The target was a DUF2283 domain-containing protein from Mycobacteriaceae.

Target sequence: MDETPRATYAVDSDDPQYAGTIYTLHEFDDGSVLVSLEYADGSALEAGYLYAEEIDGLSESELLAEIDQAIRAAGLPSRGDTVTPS

Starting minibinder sequence: NELKFALFKQKIKKYPNLTKKMKDILAYLVNVAFRILNDDEKLEEAKDYAKRRFLRLVAKTKSEEEKEEKIKDFEEIVEEFMDIVEEIKNQ

Structure prediction before any mutation:
């Protein structure tokens, strides 16, 4: 299974503990989405998990709103702008 | 404190009338608690989010009697969760 994320975002925080962190979205075969907070050292924290029936049929903007609610409910910093891997 | 939450997550698994996804929502709420224990506003937001997700899933239940049982179970579990949180905060 290729673990290439569907999307990658910056973490919008001035807190040093989140320096160098990113949010990644991983879409699974059943249509569910894992939101992961990835640290610079390669470790990761689950920031949210959205079931297919919760997000089926949502536009991209609606999906991002659900992701932001999951992040907020997890007590984590806001999602920032899209990060383009190079 | 990890032991208290681990035992509570095992109790959640034993509710026969909740689906796996409903149980997972509750287990995730317990997992998030470590991060937000001392922030009452964040605790309330996390509980509200878990309830909203739970109600989305329970809405697919066809029997009104089964819906009421699932909602009752959810509310009981969240109440016990908050009892544990308060115990930890008062240590």
């Amino acid at each position: 299974m290729d673990e290439t994320p569907r999307a990658t975002y910056a973490v919008d925080s001035d807190d040093p503990q989140y320096a160098g962190t990113i949010y990644t979205l991983h879409e699974f075969d059943d249509g569910s989405v894992l939101v992961s907070l990835e640290y610079a050292d390669g470790s990761a924290l689950e920031a949210g998990y959205l079931y297919a029936e919760e997000i089926d049929g949502l536009s991209e903007s609606e999906l991002l709103a659900e992701i932001d609610q999951a992040i907020r409910a997890a007590g984590l910093p806001s999602r920032g702008d899209t990060v383009t891997p190079s | 404190n990890e032991l208290k939450f681990a035992l509570f997550k095992q109790k959640i698994k034993k509710y026969p009338n909740l689906t796996k996804k409903m149980k997972d929502i509750l287990a995730y709420l317990v997992n998030v608690a470590f991060r937000i224990l001392n922030d009452d506003e964040k605790l309330e937001e996390a509980k509200d989010y878990a309830k909203r997700r739970f109600l989305r899933l329970v809405a697919k239940t066809k029997s009104e009697e089964e819906k009421e049982e699932k909602i009752k179970d959810f509310e009981e579990i969240v109440e016990e969760f908050m009892d544990i949180v308060e115990e930890i905060k008062n240590q």

All structures and outcomes described here were predicted by computation, and none was measured in an experiment.

The predicted effect of the binder edits A46P/R53Q on binding was strongly negative, so the starting design remained the incumbent, the best so far. In helix 3, R53 had formed a salt bridge with target E54 and a hydrogen bond to the backbone of target Y49. The mutant could not be placed reliably on the target. Glutamine lacks the charge and proline disrupts helices, so either edit could have been responsible.

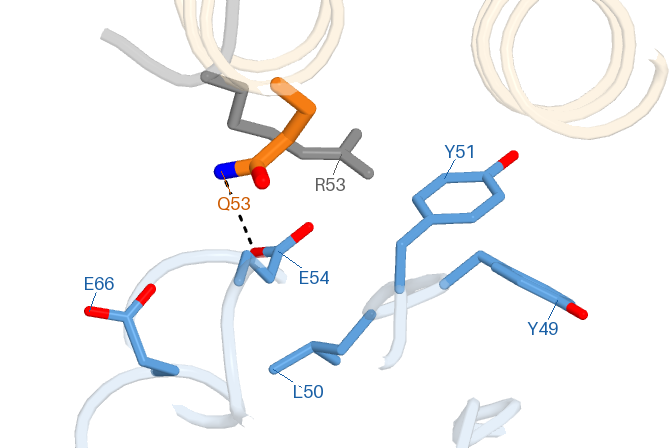
R53Q is shown with the old side chain in gray, the new one in orange, and target residues including Y49, Y51 and E54 in blue. Only one of the repeated predictions is pictured each time, with dashes for its possible hydrogen bonds; only those that persist from model to model count as bonds in the text.

Computationally, the binder carrying E45Y/R53M bound far less favorably than the incumbent. E45 had paired with target R72, and R53 with target E54. Neither replacement can form a salt bridge, which may explain why no dependable complex emerged.

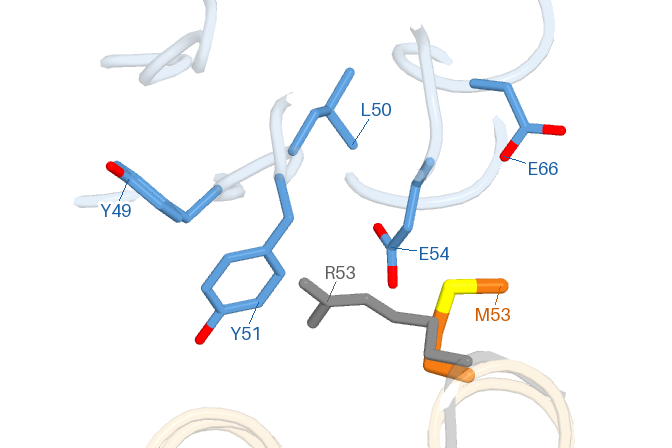
R53M is shown beside target Y49, Y51 and E54.

In this model, K21M/R35M/L57Y appeared to leave the binder much worse at binding the target. K21 had formed a salt bridge with target E53, which L57 also touched, while R35 had hydrogen-bonded to the backbone of target A74. Methionine can supply neither polar interaction, but the mutant's position was too uncertain to show which edit mattered.

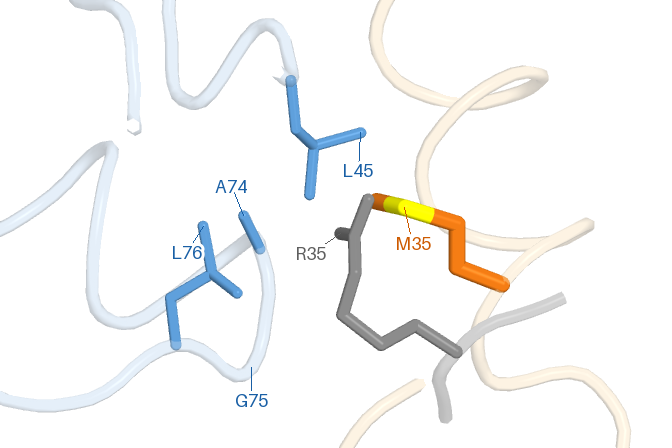
R35M is shown among target L45, A74, G75 and L76.

The predicted effect of R52H/R56M/K60R on binding was strongly negative. Along helix 3, R52 had hydrogen-bonded to target Q69, R56 had paired with target E54 and E66, and K60 had rested against target E53. No trustworthy arrangement was found for the mutant. Giving up two arginines near this acidic surface plausibly cost more than one at position 60 could repay.

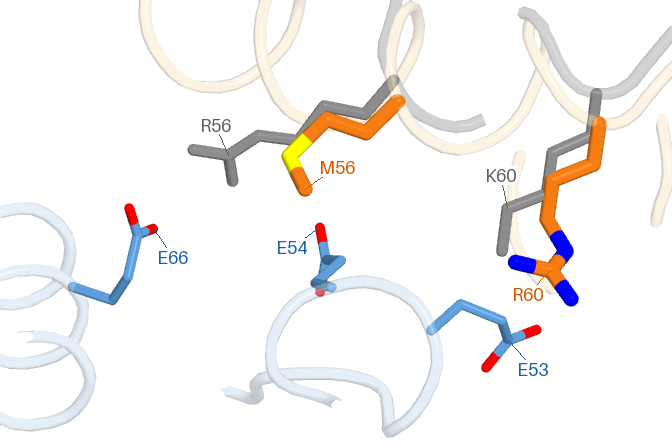
R56M and K60R are shown with target E53, E54 and E66.

Computationally, the binder carrying V32I/L57F bound more favorably than the incumbent and replaced it. I32 lay against target A74, as valine had. Whereas L57 had packed only against target E53, F57 reached target Y51, E53 and E54. Elsewhere, binder D24 gained a hydrogen bond to target Y51, and binder R35 met target G75. The broad ring probably covered the tyrosine and the glutamates' carbon chains better, although the two edits were not tested separately.

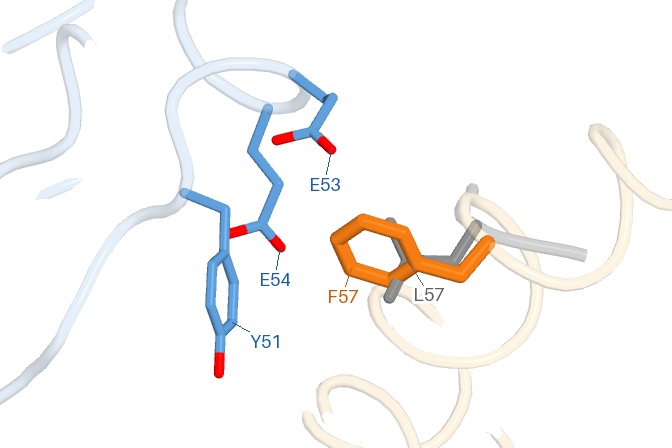
L57F is shown beside target Y51, E53 and E54.

In this model, E45I appeared to leave the binder better at binding the target, and it was carried forward. The glutamate's salt bridge with target R72 gave way to isoleucine packing against target R72 and A73. An exposed salt bridge competes with water and often contributes little, so covering the arginine's carbon chain and the alanine's methyl group may have been worth more.

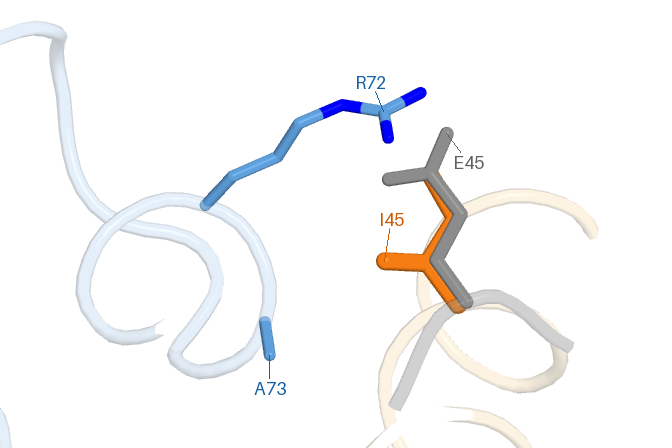
E45I is shown with target R72 and A73.

The predicted effect of I32N/R35K/I45M on binding was negative. N32 still touched target A74, but K35 lost the arginine's hydrogen bond to that residue's backbone, and M45 made no lasting contact. Binder Y28 also exchanged its backbone hydrogen bonds to target E46 and A47 for other contacts. The hold on the target's alanines seemed to have loosened, through no single identifiable edit.

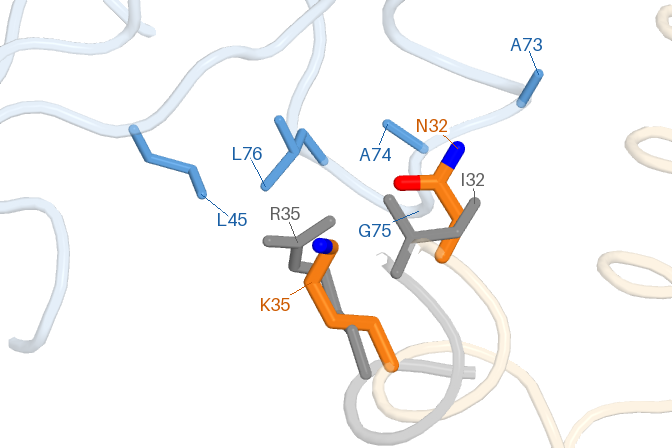
R35K and I32N are shown near target L45, A73, A74, G75 and L76.

Computationally, the binder carrying A46R/R56K bound far less favorably than the incumbent. A46 had only grazed target A73, and R46 hydrogen-bonded to its backbone. Position 56 made marginal contact with target E54 and E66 both before and after. However, binder Y28 and R35 lost their bonds to the backbones of target E46 and A74, suggesting that the new bond came with a poorer fit along helix 2.

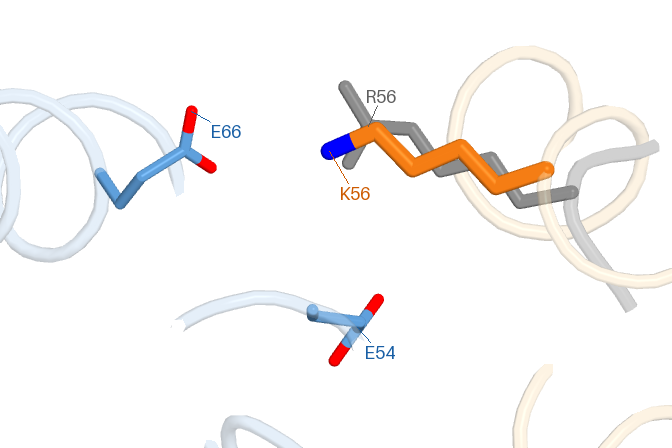
R56K is shown with target E54 and E66.

In this model, E41M appeared to leave the binder no better or worse at binding the target, and it was not kept. E41 had merely brushed target R72, and methionine found no consistent partner, as might be expected at the rim of an interface.

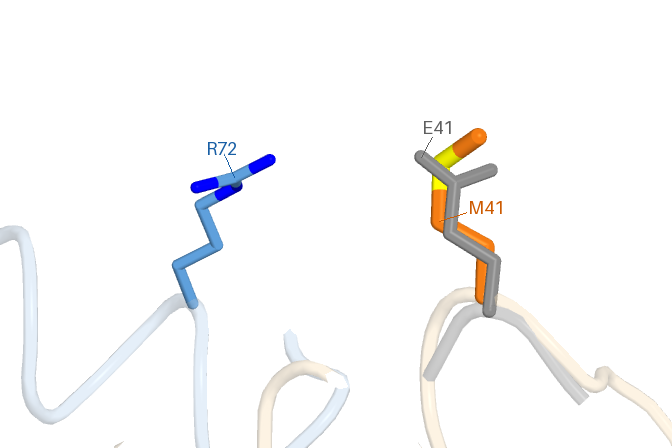
E41M is shown near target R72.

The predicted effect of A46I/Y49V on binding was strongly negative. Binder Y49 had lain across Q69, A70 and A73 of a target helix, with binder A46 just reaching the same A73. The mutant had no well-defined placement. Valine was probably too short to replace the ring, and isoleucine may have crowded the alanine's space.

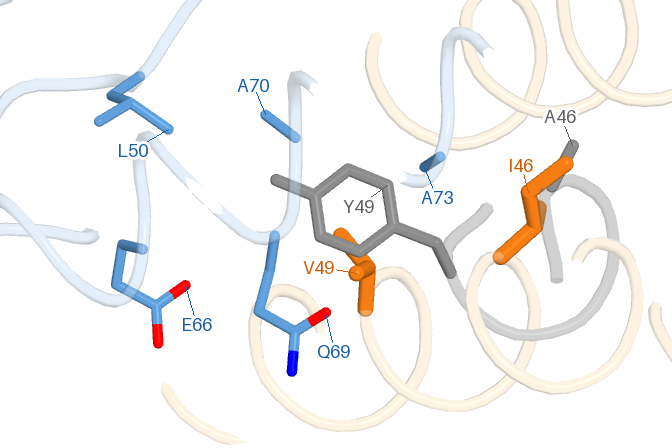
Y49V and A46I are shown facing target Q69, A70 and A73.

Computationally, the binder carrying E2M/K67R bound comparably to the incumbent, which was retained. These positions, in helices 1 and 4, had no persistent contact with the target before or after. Binder K21 gained packing against target E53, without evident benefit.

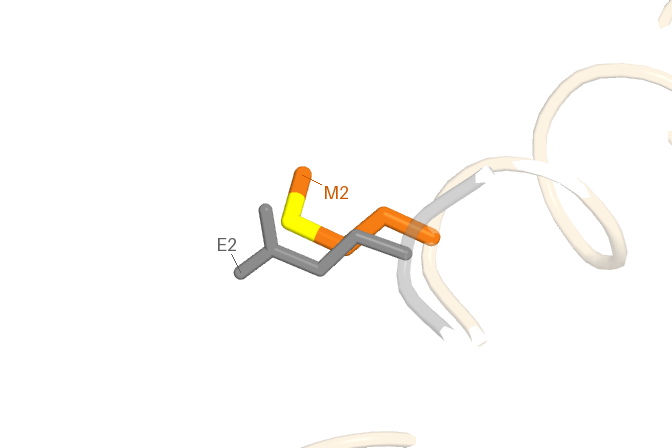
E2M is shown with no target residue close enough to be drawn.

In this model, I36M/F57N appeared to leave the binder much worse at binding the target. M36 packed against target A74, which isoleucine had only skimmed. N57, however, kept just a faint contact with target E53, where the ring had covered target Y51, E53 and E54. Losing that cover was the likelier cause, though contacts along helix 2 also shifted.

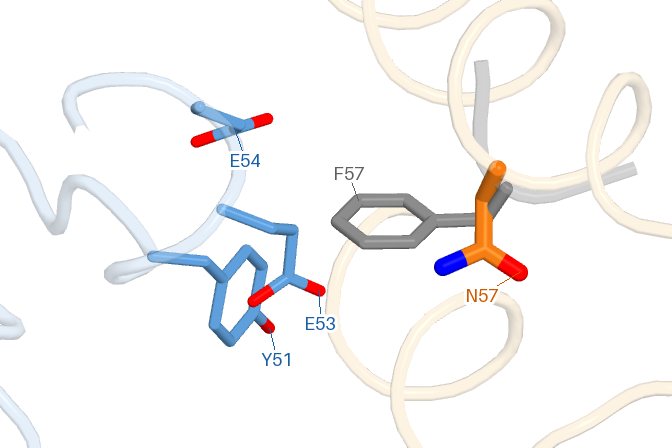
F57N is shown beside target Y51, E53 and E54.

The predicted effect of R35K alone on binding was strongly negative. Arginine had hydrogen-bonded to the backbone of target A74 and packed against the target loop at G75 and L76, whereas lysine scarcely reached target L45. Binder Y28 and I45 lost contacts too. Since the charge was preserved, arginine's reach and flat, hydrogen-bonding tip probably mattered. The contacts did not explain why the earlier triple mutant containing R35K suffered less.

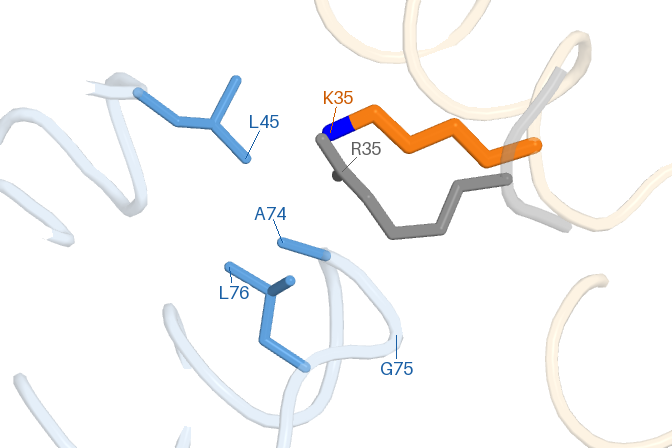
R35K is shown among target L45, A74, G75 and L76.

Computationally, the binder carrying R35W bound less favorably than the incumbent. Tryptophan kept the hydrogen bond to the backbone of target A74, but leaned on target L45 instead of G75 and L76. The penalty was milder than for lysine alone, which suggested that both the backbone bond and the loop packing contributed.

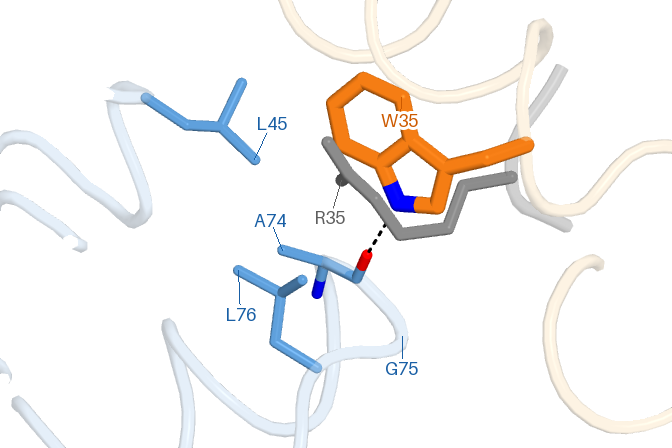
R35W is shown with target L45, A74, G75 and L76.

In this model, K21F/R52Y/R53V appeared to leave the binder much worse at binding the target. K21 and R53 had formed salt bridges with target E53 and E54, and R52 had hydrogen-bonded to target Q69. No reliable complex was obtained, plausibly because three positive charges had been removed opposite an acidic surface.

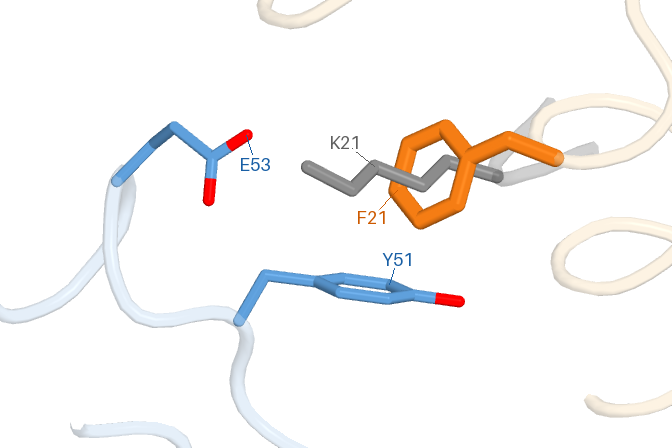
K21F is shown near target Y51 and E53, with the mutant superimposed on the earlier design's pose.

The predicted effect of I36E on binding was strongly negative. Both side chains only grazed target A74 and G75, but neighboring binder R35 shifted from target G75 and L76 to target L45, while binder K42 engaged target G75. The new negative charge may have rearranged these basic side chains, letting a marginal position do indirect harm.

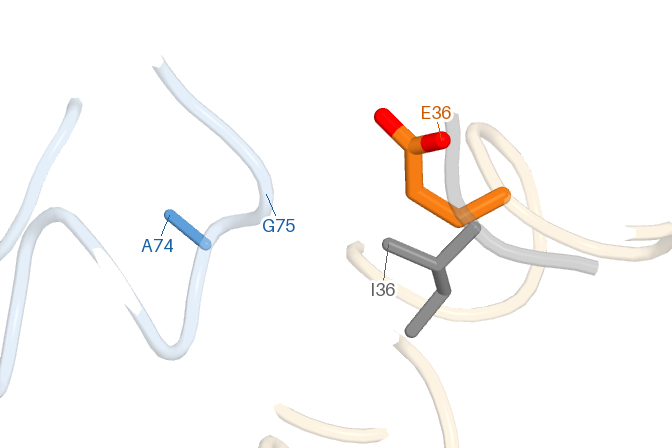
I36E is shown beside target A74 and G75.

Computationally, the binder carrying R35F/Y49V bound far less favorably than the incumbent. A phenylalanine side chain cannot donate the hydrogen bond that R35 made to target A74, and valine offers little of the surface that tyrosine laid over target Q69, A70 and A73. The mutant's placement was uncertain, and either loss might have sufficed.

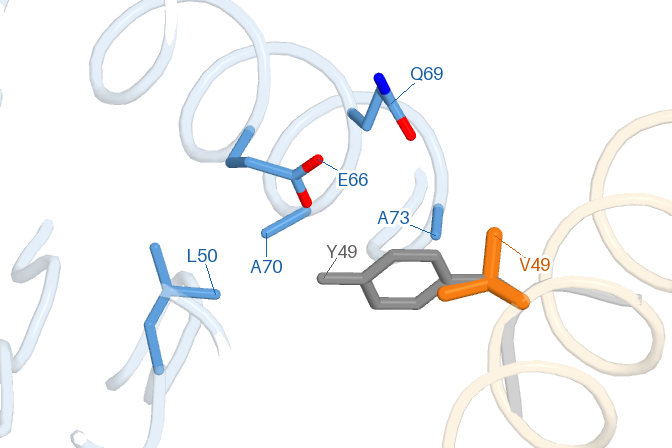
Y49V is shown facing target Q69, A70 and A73, with the mutant superimposed on the earlier design's pose.

In this model, K14A/D24N/L37Y appeared to leave the binder better at binding the target, and this mutant became the incumbent. N24 hydrogen-bonded to target Y51 just as D24 had, while position 14 in helix 1 and position 37 in a loop made no sustained contact in either form. The contacts therefore did not explain the gain. Removing a negative charge near an acidic target was one possible reason.

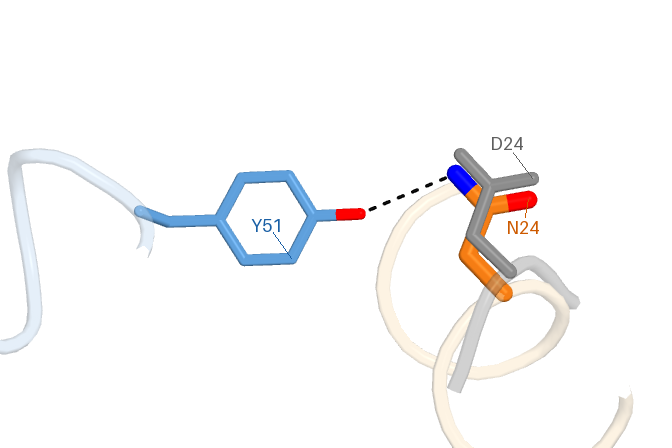
D24N is shown with target Y51.

The predicted effect of A50Y/R56K on binding was negative. In the incumbent, R56 formed salt bridges with target E54 and E66, and lysine held neither. Y50 added only a glancing contact with target A73, and binder Y28 lost its bonds to the backbone of target E46 and A47. Lysine's shorter reach, tyrosine's bulk or both could have been responsible.

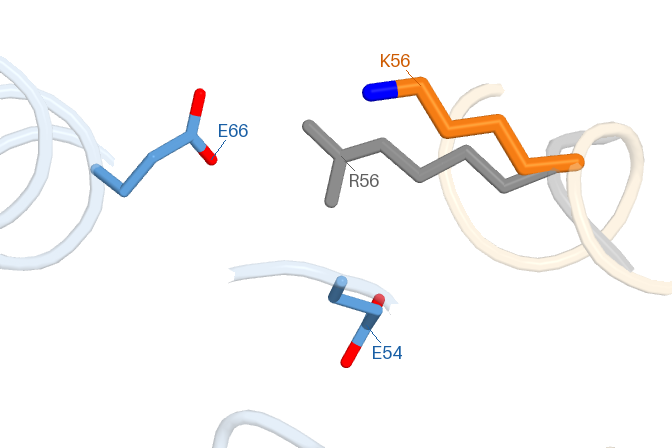
R56K is shown beside target E54 and E66.

The best design overall carried K14A/D24N/V32I/L37Y/E45I/L57F. It had a confidently modelled interface and was predicted to bind far better than the starting design.

Final sequence: NELKFALFKQKIKAYPNLTKKMKNILAYLVNIAFRIYNDDEKLEIAKDYAKRRFLRFVAKTKSEEEKEEKIKDFEEIVEEFMDIVEEIKNQ

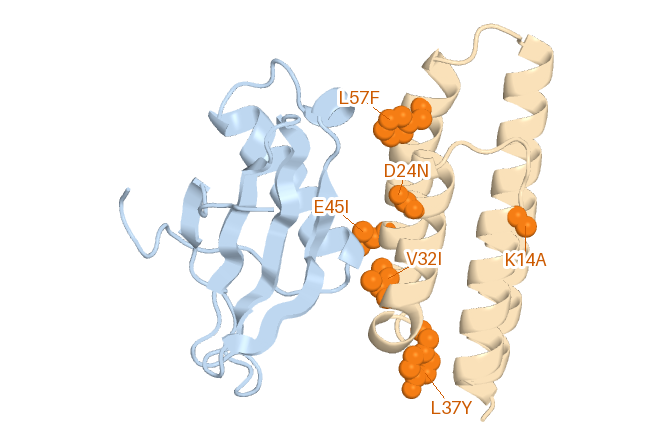
The final complex is shown with the target in pale blue, the binder in pale orange, and side chains that differ from the start as orange spheres.

Taken together, the predictions favored a binder that met the target's E53, E54 and E66 with positive side chains, here K21, R52, R53 and R56, although these were only ever edited in combinations. They favored nonpolar cover over the target's A70, A73 and A74, supplied by binder I32, I45 and Y49, and an aromatic ring at binder position 57 against target Y51 and the nearby glutamates. Hydrogen bonds completed the interface, from binder N24 to target Y51, from binder Y28 to the target strand at E46 and A47, and from binder R35 to the backbone of target A74. The predictions disfavored every tested replacement of binder R35 and a glutamate beside it at 36, along with combinations that removed the binder's interface arginines, shrank its rings at 49 or 57, or replaced its small alanines at 46 or 50.